The starting design is a nanobody modeled against the large ribosomal subunit protein uL29 from Candidatus Naiadarchaeales. All three of its binding loops, the CDRs, reach a site made of helices and the target's N-terminal tail.

Target sequence: MAIIRKKELKAMPQSELGAKLKELRQELLSTRAKTASTKVADNPGKYKQIKKTIARIKTIASQRRYKIE

Starting nanobody: QVQLVESGGGSVQAGGSLRLSCAASGSTLAVSMYGWFRQAPGKEREGVAALRRRSGETYYANSVKGRFTVSLDNAKNTVYLQMNSLKPEDTALYYCAADLLLSDEPLRPNNYKYWGQGTQVTVSA

Backbone model:
């Protein structure tokens, strides 16, 4: 199963999180376009993990903005 | 997007060594896993070795343990496969692969999104 644990994401510097977010968003879009065209999900378990990982990255970015003090 | 280009393949006699290189470019900071795979004619693609980019943790198929070593040069974004004590059964087209996620099955081809075009390794008796 393809996963990235929350703890590992929290350890990543902003540059790596940003690069990962950008690439995962692109992968999500291309997977949606392929599924719409072929009407067959390519890897539905991985697609779900990509969405989950994107959400976790966004949460971490938000938490970092609020760690001013 | 991640691009992968393999090199270093060739012909060698049994017992010899080769080092394969995989130059990664594009969004390499997004990569979590690198893998080496191989496919002989008439066979399914199989995992050979894998490496976690951040930790350096490595994984090997039982058939290559002790003979092959995967490594990463982060400064060059280049993954290596050092192949020692080569046998005729190692003859195959070798592929470099990468993925944005980690996996608890890092030698499964289906877990990798990005693939190179492969480099041929031929080991003669």
């Amino acid at each position: 199963m393809a996963i990235i644990r929350k703890k590992e994401l929290k350890a990543m510097p902003q540059s790596e999180l940003g690069a990962k977010l950008k690439e995962l968003r692109q992968e999500l879009l291309s997977t949606r376009a392929k599924t719409a065209s072929t009407k067959v999900a390519d890897n539905p378990g991985k697609y779900k993990q990509i969405k989950k990982t994107i959400a976790r990255i966004k949460t971490i970015a938000s938490q970092r903005r609020y760690k001013i003090e | 997007q991640v691009q992968l280009v393999e090199s270093g393949g060739g012909s060698v006699q049994a017992g010899g060594s080769l080092r394969l290189s995989c130059a990664a470019s594009g969004s390499t900071l997004a990569v979590s896993m690198y893998g080496w795979f191989r496919q002989a004619p008439g066979k399914e693609r199989e995992g050979v070795a894998a490496l976690r980019r951040r930790s350096g943790e490595t994984y090997y198929a039982n058939s290559v343990k002790g003979r092959f070593t995967v490594s990463l040069d982060n400064a060059k974004n280049t993954v290596y496969l050092q192949m020692n004590s080569l046998k005729p059964e190692d003859t195959a087209l070798y592929y470099c692969a990468a993925d944005l996620l980690l996996s608890d099955e890092p030698l499964r081809p289906n877990n990798y999104k990005y693939w190179g075009q492969g480099t041929q390794v031929t080991v003669s008796a």

Residues are numbered sequentially along each chain, not by an antibody scheme. CDR1 lies along the target helix bearing E16, K20 and E23. In CDR2, R52 forms a salt bridge with target E8, while R53 and R54 pair with target E16. CDR3 sets L100 against target E23 and L24, and L101 among target A2, I4, K46 and T53, then follows the tail. The structures are computed rather than measured, so every effect on binding is a prediction.

Problem: Round 1 makes the CDR3 replacements L100N/D104L. What happens when one position turns polar and another hydrophobic?

Solution: The variant ranks worse, and the start remains the running best. N100 keeps the backbone hydrogen bond to target K20 but loses leucine's packing against E23 and L24. L104 trades hydrogen bonds to target M1 for contact with I3. Either loss could outweigh the contacts gained elsewhere.

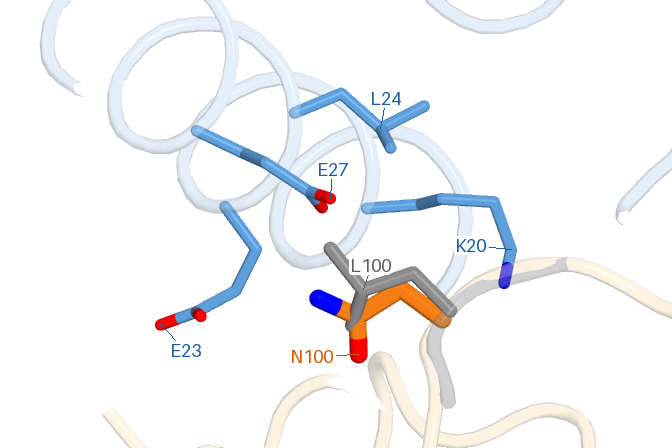
L100N beside target K20, E23, L24 and E27, with the old side chain gray, the new one orange and target residues blue. Only one of the repeated predictions is pictured each time, with dashes for its possible hydrogen bonds; the discussion ignores those that don't recur across predictions.

Problem: How do two small polar side chains, L102S/D104S, fare in round 2?

Solution: The pair is predicted to be harmless but brings no gain, so it is not kept. The binder's backbone hydrogen bonds to target I3 and M1 disappear, while L101 adds contact with target Q49. Those tail bonds seem dispensable in this setting.

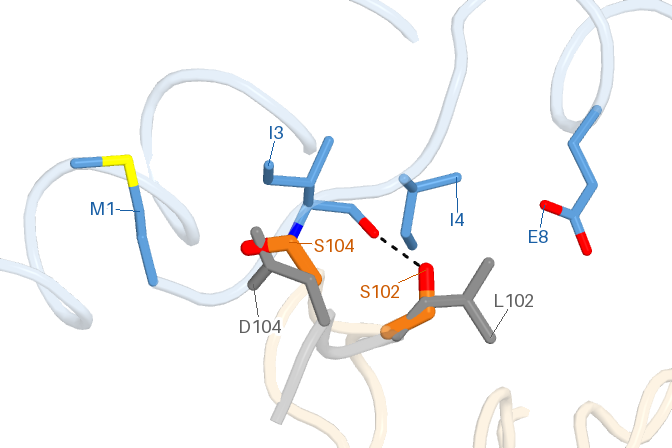
L102S/D104S with target M1, I3, I4 and E8.

Problem: Round 3 tries L100Q/Y112L. How does it compare?

Solution: It underperforms in silico. Q100 preserves leucine's contacts and adds hydrogen bonds to target E27 and the E23 backbone, while binder position 112 only grazes target K46 either way. The contacts do not explain the decline, though removing water from a polar amide may carry a cost.

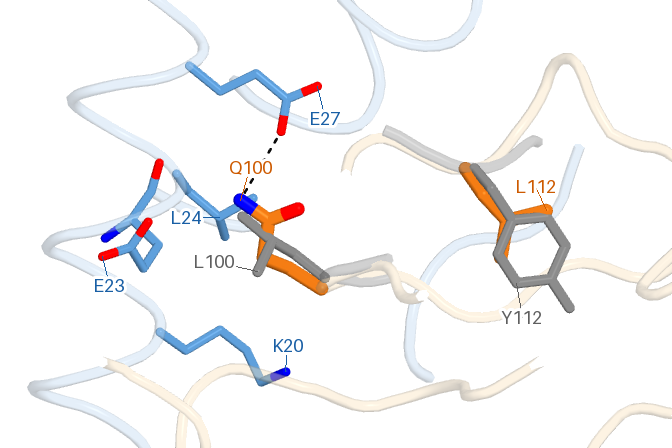
L100Q/Y112L with target K20, E23, L24 and E27.

Problem: What follows when round 4 exchanges two charges for aromatic rings, R52Y/D104W?

Solution: The predicted effect is strongly negative, and the nanobody cannot be placed reliably. Tyrosine cannot reproduce R52's salt bridge with target E8, and tryptophan adds bulk where D104 bonded to target M1. Either might be responsible.

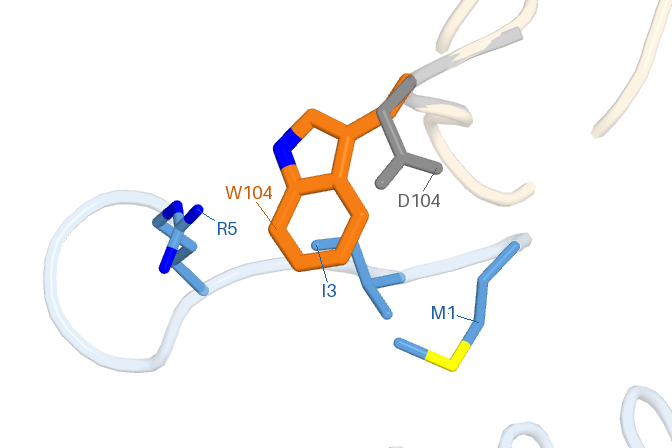
D104W laid onto the earlier design's pose, near target M1, I3 and R5.

Problem: Round 5 enlarges two serines with S27Y/S103I. Does that help?

Solution: The change is expected to reduce affinity. Binder Y27 still touches target E23, but its hydrogen bond goes to K22, whereas serine's went to E23. I103 stays at the fringe of the tail, and neighboring D104 loses a hydrogen bond to target M1. The new contacts may be a poor trade for the old.

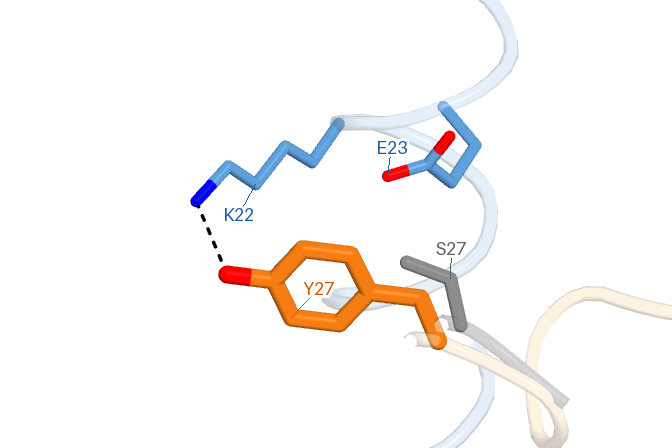
S27Y next to target K22 and E23.

Problem: What do the hydroxyl groups of A30S/R53T bring in round 6?

Solution: This design ranks far worse. Binder S30 retains alanine's contacts with target A19, K20 and E23, but threonine at binder position 53 gives up the salt bridge to target E16 and finds no lasting partner. The lost charge pair is the likelier cause, although it is not tested alone.

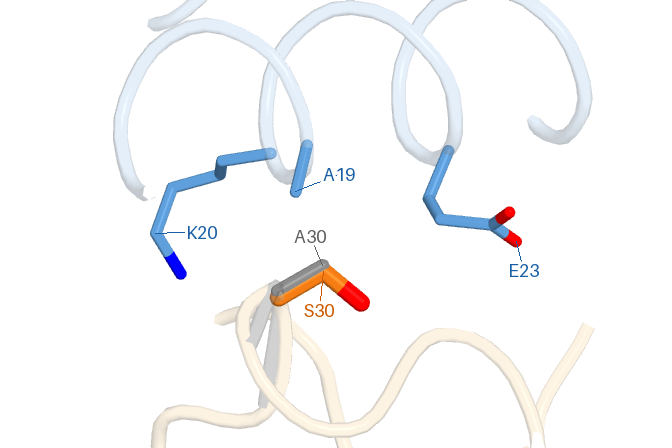
A30S among target A19, K20 and E23.

Problem: Round 7 introduces L101M/N111Y. Where does it rank?

Solution: It ranks about level with the start, which stays the running best. M101 keeps target A2, I4 and T53, leaves K46, and reaches L24, Q49 and I50. Y111 meets target M1 and makes a backbone hydrogen bond to K46, which asparagine only brushed. A flexible hydrophobic chain appears acceptable at 101, but extra contacts need not mean improvement.

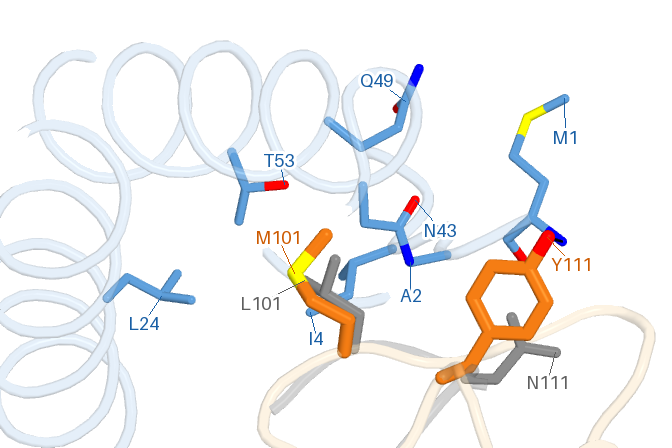
L101M/N111Y with target M1, A2, I4, L24, Q49 and T53.

Problem: What is the effect of L101G/D104N in round 8?

Solution: The pair is predicted to be harmful. Glycine has no side chain to fill leucine's place, and N104 lets go of target M1. The binder also loses its salt bridges to target E8 and K46 and its backbone bond to I3, suggesting that the disturbance spreads.

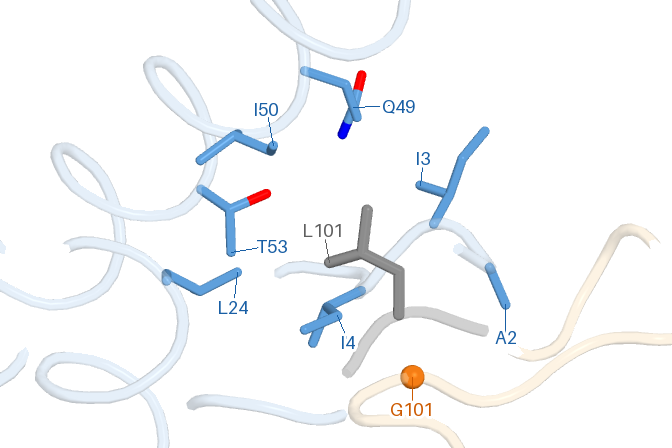
L101G amid target A2, I3, I4, L24, Q49, I50 and T53.

Problem: Round 9 places rings in two loops with R54Y/L102W. How does the design respond?

Solution: It underperforms the running best in silico. Y54 still rests on target M12 but lacks arginine's salt bridge to E16 and hydrogen bond to A11. W102 contacts target E8, L9 and M12 in place of the backbone bond to I3. Added surface apparently fails to repay the lost polar interactions.

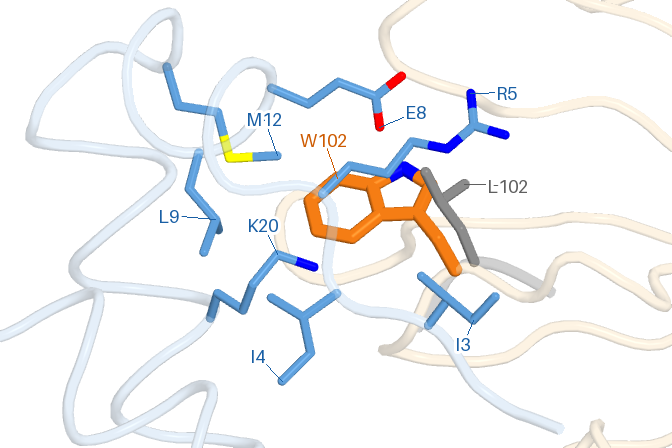
L102W with target I3, R5, E8, L9 and M12.

Problem: What does L102T/Y114K do in round 10?

Solution: It outperforms the start in silico and becomes the running best. T102 keeps the backbone pairing with target I3 and adds a hydrogen bond to that backbone, a role suited to its short hydroxyl side chain. Y114 only skimmed target E23, and K114 has no persistent partner. The new bond may explain the gain, though lysine's charge could also suit this acidic region.

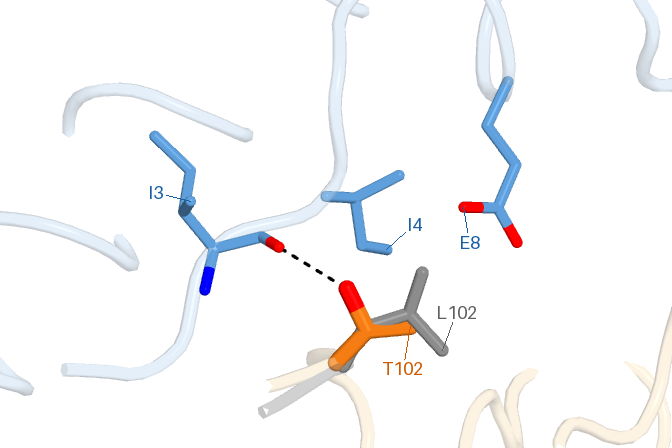
L102T alongside target I3, I4 and E8.

Problem: With L102T/Y114K carried forward, what do the positive charges of L100K/L101R contribute in round 11?

Solution: They are expected to reduce affinity sharply. The nanobody adopts a different pose in which neither residue holds on to the target. The leucines had covered a patch including target I4 and L24, where burying charges would probably be costly.

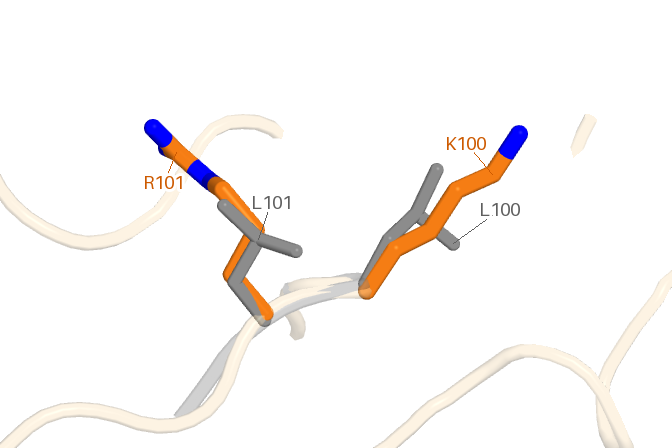
L100K/L101R with the old binder laid onto the new pose and no target residue near enough to draw.

Problem: Round 12 leaves L100 in place and tries S32W/L101R. What is the result?

Solution: The variant ranks far worse, with no trustworthy placement. Tryptophan removes the hydroxyl of S32, which bonded to target K20, and arginine again replaces a well-packed leucine. Suspicion falls on R101, although it never appears alone.

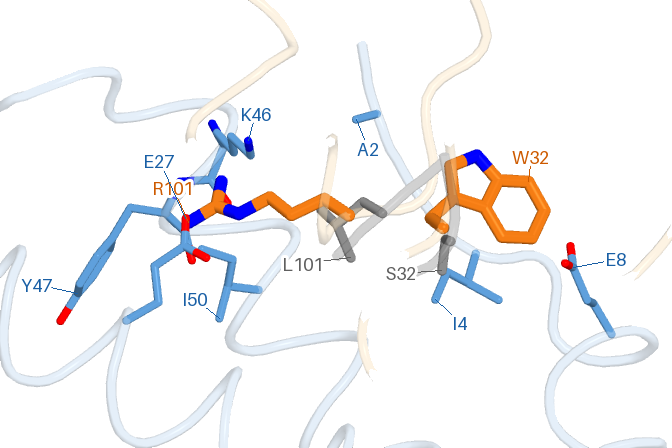
S32W/L101R laid onto the earlier design's pose, with target A2, I4, E8, E27, K46, Y47 and I50.

Problem: In round 13, L29K/R54Y adds a positive charge to CDR1 and removes one from CDR2. How does that balance out?

Solution: The predicted effect is large and negative. K29 touches target E16 as leucine did, without forming a salt bridge. Y54 merely lies against target A11, losing arginine's hydrogen bond there and its contacts with M12 and E16. Where a charge sits seems to matter more than the total.

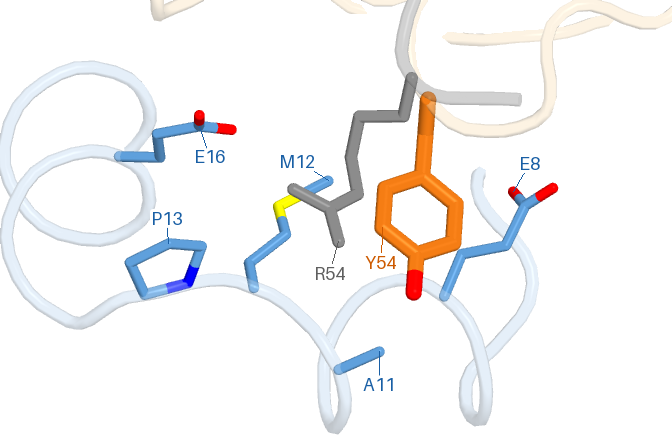
R54Y near target E8, A11, M12, P13 and E16.

Problem: How does L29F/D104G fare in round 14?

Solution: It underperforms badly in silico, leaving the binding geometry uncertain. In the running best, L29 rests on target E16 and D104 forms a salt bridge with target R5. Glycine removes that charge and may loosen the loop, while phenylalanine may crowd the helix.

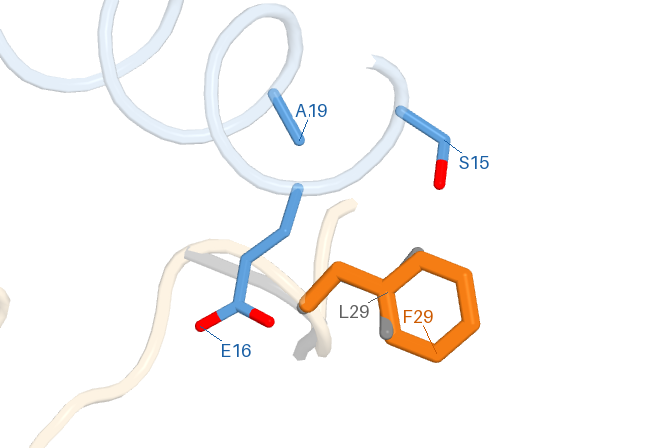
L29F beside target S15, E16 and A19.

Problem: Binder D99 lies near both target E27 and K46. What happens with D99N/S103G in round 15?

Solution: The pair is predicted to be very harmful, and no dependable pose emerges. Asparagine would ease repulsion from target E27 but forfeit the salt bridge to K46. S103 had little contact, yet glycine there could make CDR3 too flexible.

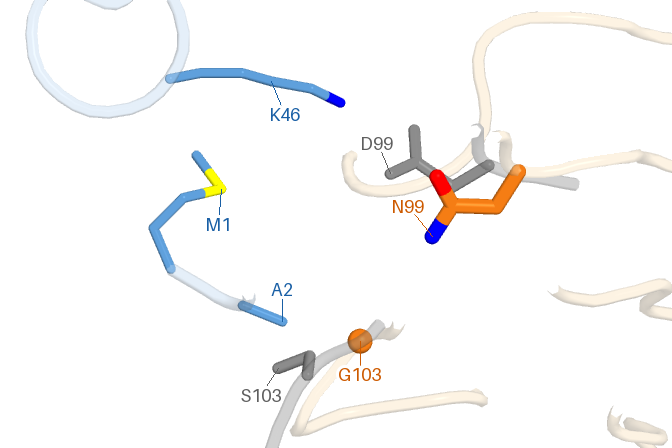
D99N/S103G with target M1, A2 and K46.

Problem: Round 16 brings in two aliphatic side chains, L100V/N111L. Which way does the prediction move?

Solution: The pair is expected to enhance affinity and joins the running best. V100 keeps the backbone bond to target K20 and nestles against K20, E23 and L24, no longer reaching E27. L111 turns a marginal contact with target K46 into a backbone hydrogen bond. Binder N110 now bonds to target N43, and L101 exchanges target I3 for L24. The loop may be better seated, through either replacement or both.

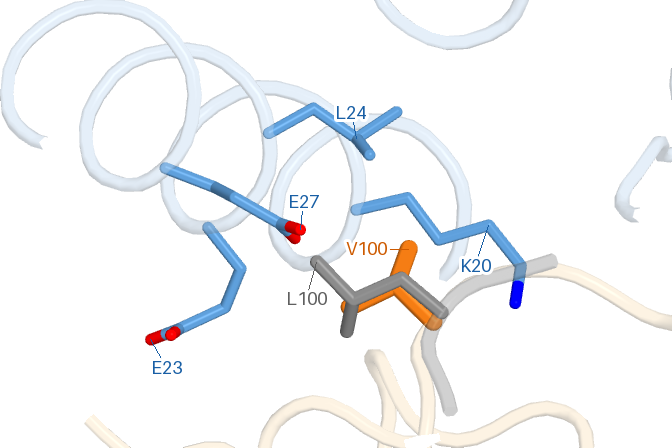
L100V against target K20, E23, L24 and E27.

Problem: Building on that design, what does A30S/L101P do in round 17?

Solution: It ranks far worse and is dropped, with no credible pose to inspect. Proline restricts the backbone and lacks leucine's reach toward target I4, L24 and T53. Serine adds polarity where binder A30 fit against target A19, K20 and E23. A30S also appeared in round 6, so proline cannot take all the blame.

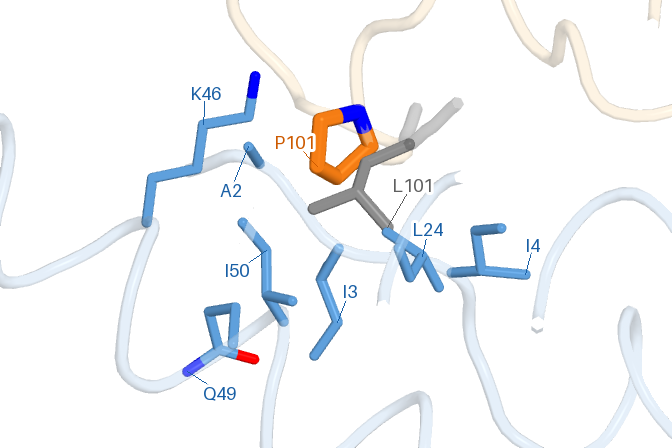
L101P laid onto the earlier design's pose, among target A2, I3, I4, L24, K46, Q49 and I50.

The overall best design carries L100V/L102T/N111L/Y114K. It ranks better than the start, and its interface is predicted with moderate confidence.

Final nanobody: QVQLVESGGGSVQAGGSLRLSCAASGSTLAVSMYGWFRQAPGKEREGVAALRRRSGETYYANSVKGRFTVSLDNAKNTVYLQMNSLKPEDTALYYCAADVLTSDEPLRPNLYKKWGQGTQVTVSA

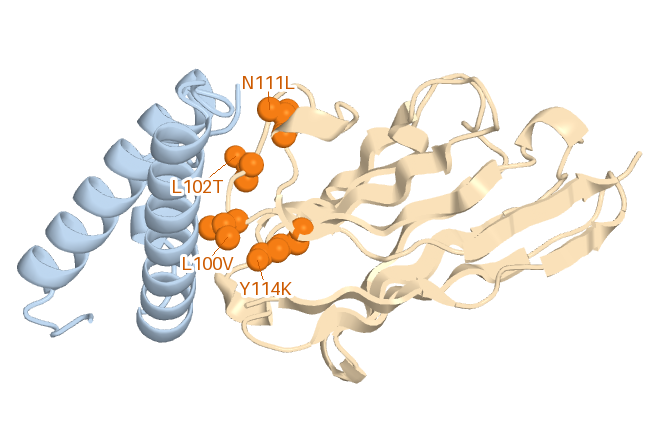
The whole final complex, with the target pale blue, the binder pale orange and side chains that differ from the start as orange spheres.

Against this target, the predictions favor a hydrophobic center in CDR3: a compact valine at 100 against target K20, E23 and L24, and leucine, or perhaps methionine, at 101 among target A2, I4 and T53. Nearby, they favor threonine at 102 bonding to the target's I3 backbone, along with leucine at 111 and lysine at 114. Around that center, they favor keeping binder R52, R53 and R54 opposite target E8 and E16, binder D99 opposite target K46, and the small CDR1 residues S27, A30 and S32 along the helix.

Because the replacements come in pairs, individual lessons remain inferences. With that caution, the predictions argue against polar or charged side chains at binder position 100, against glycine, proline or arginine at 101, against large rings in CDR1, and against giving up the CDR2 salt bridges.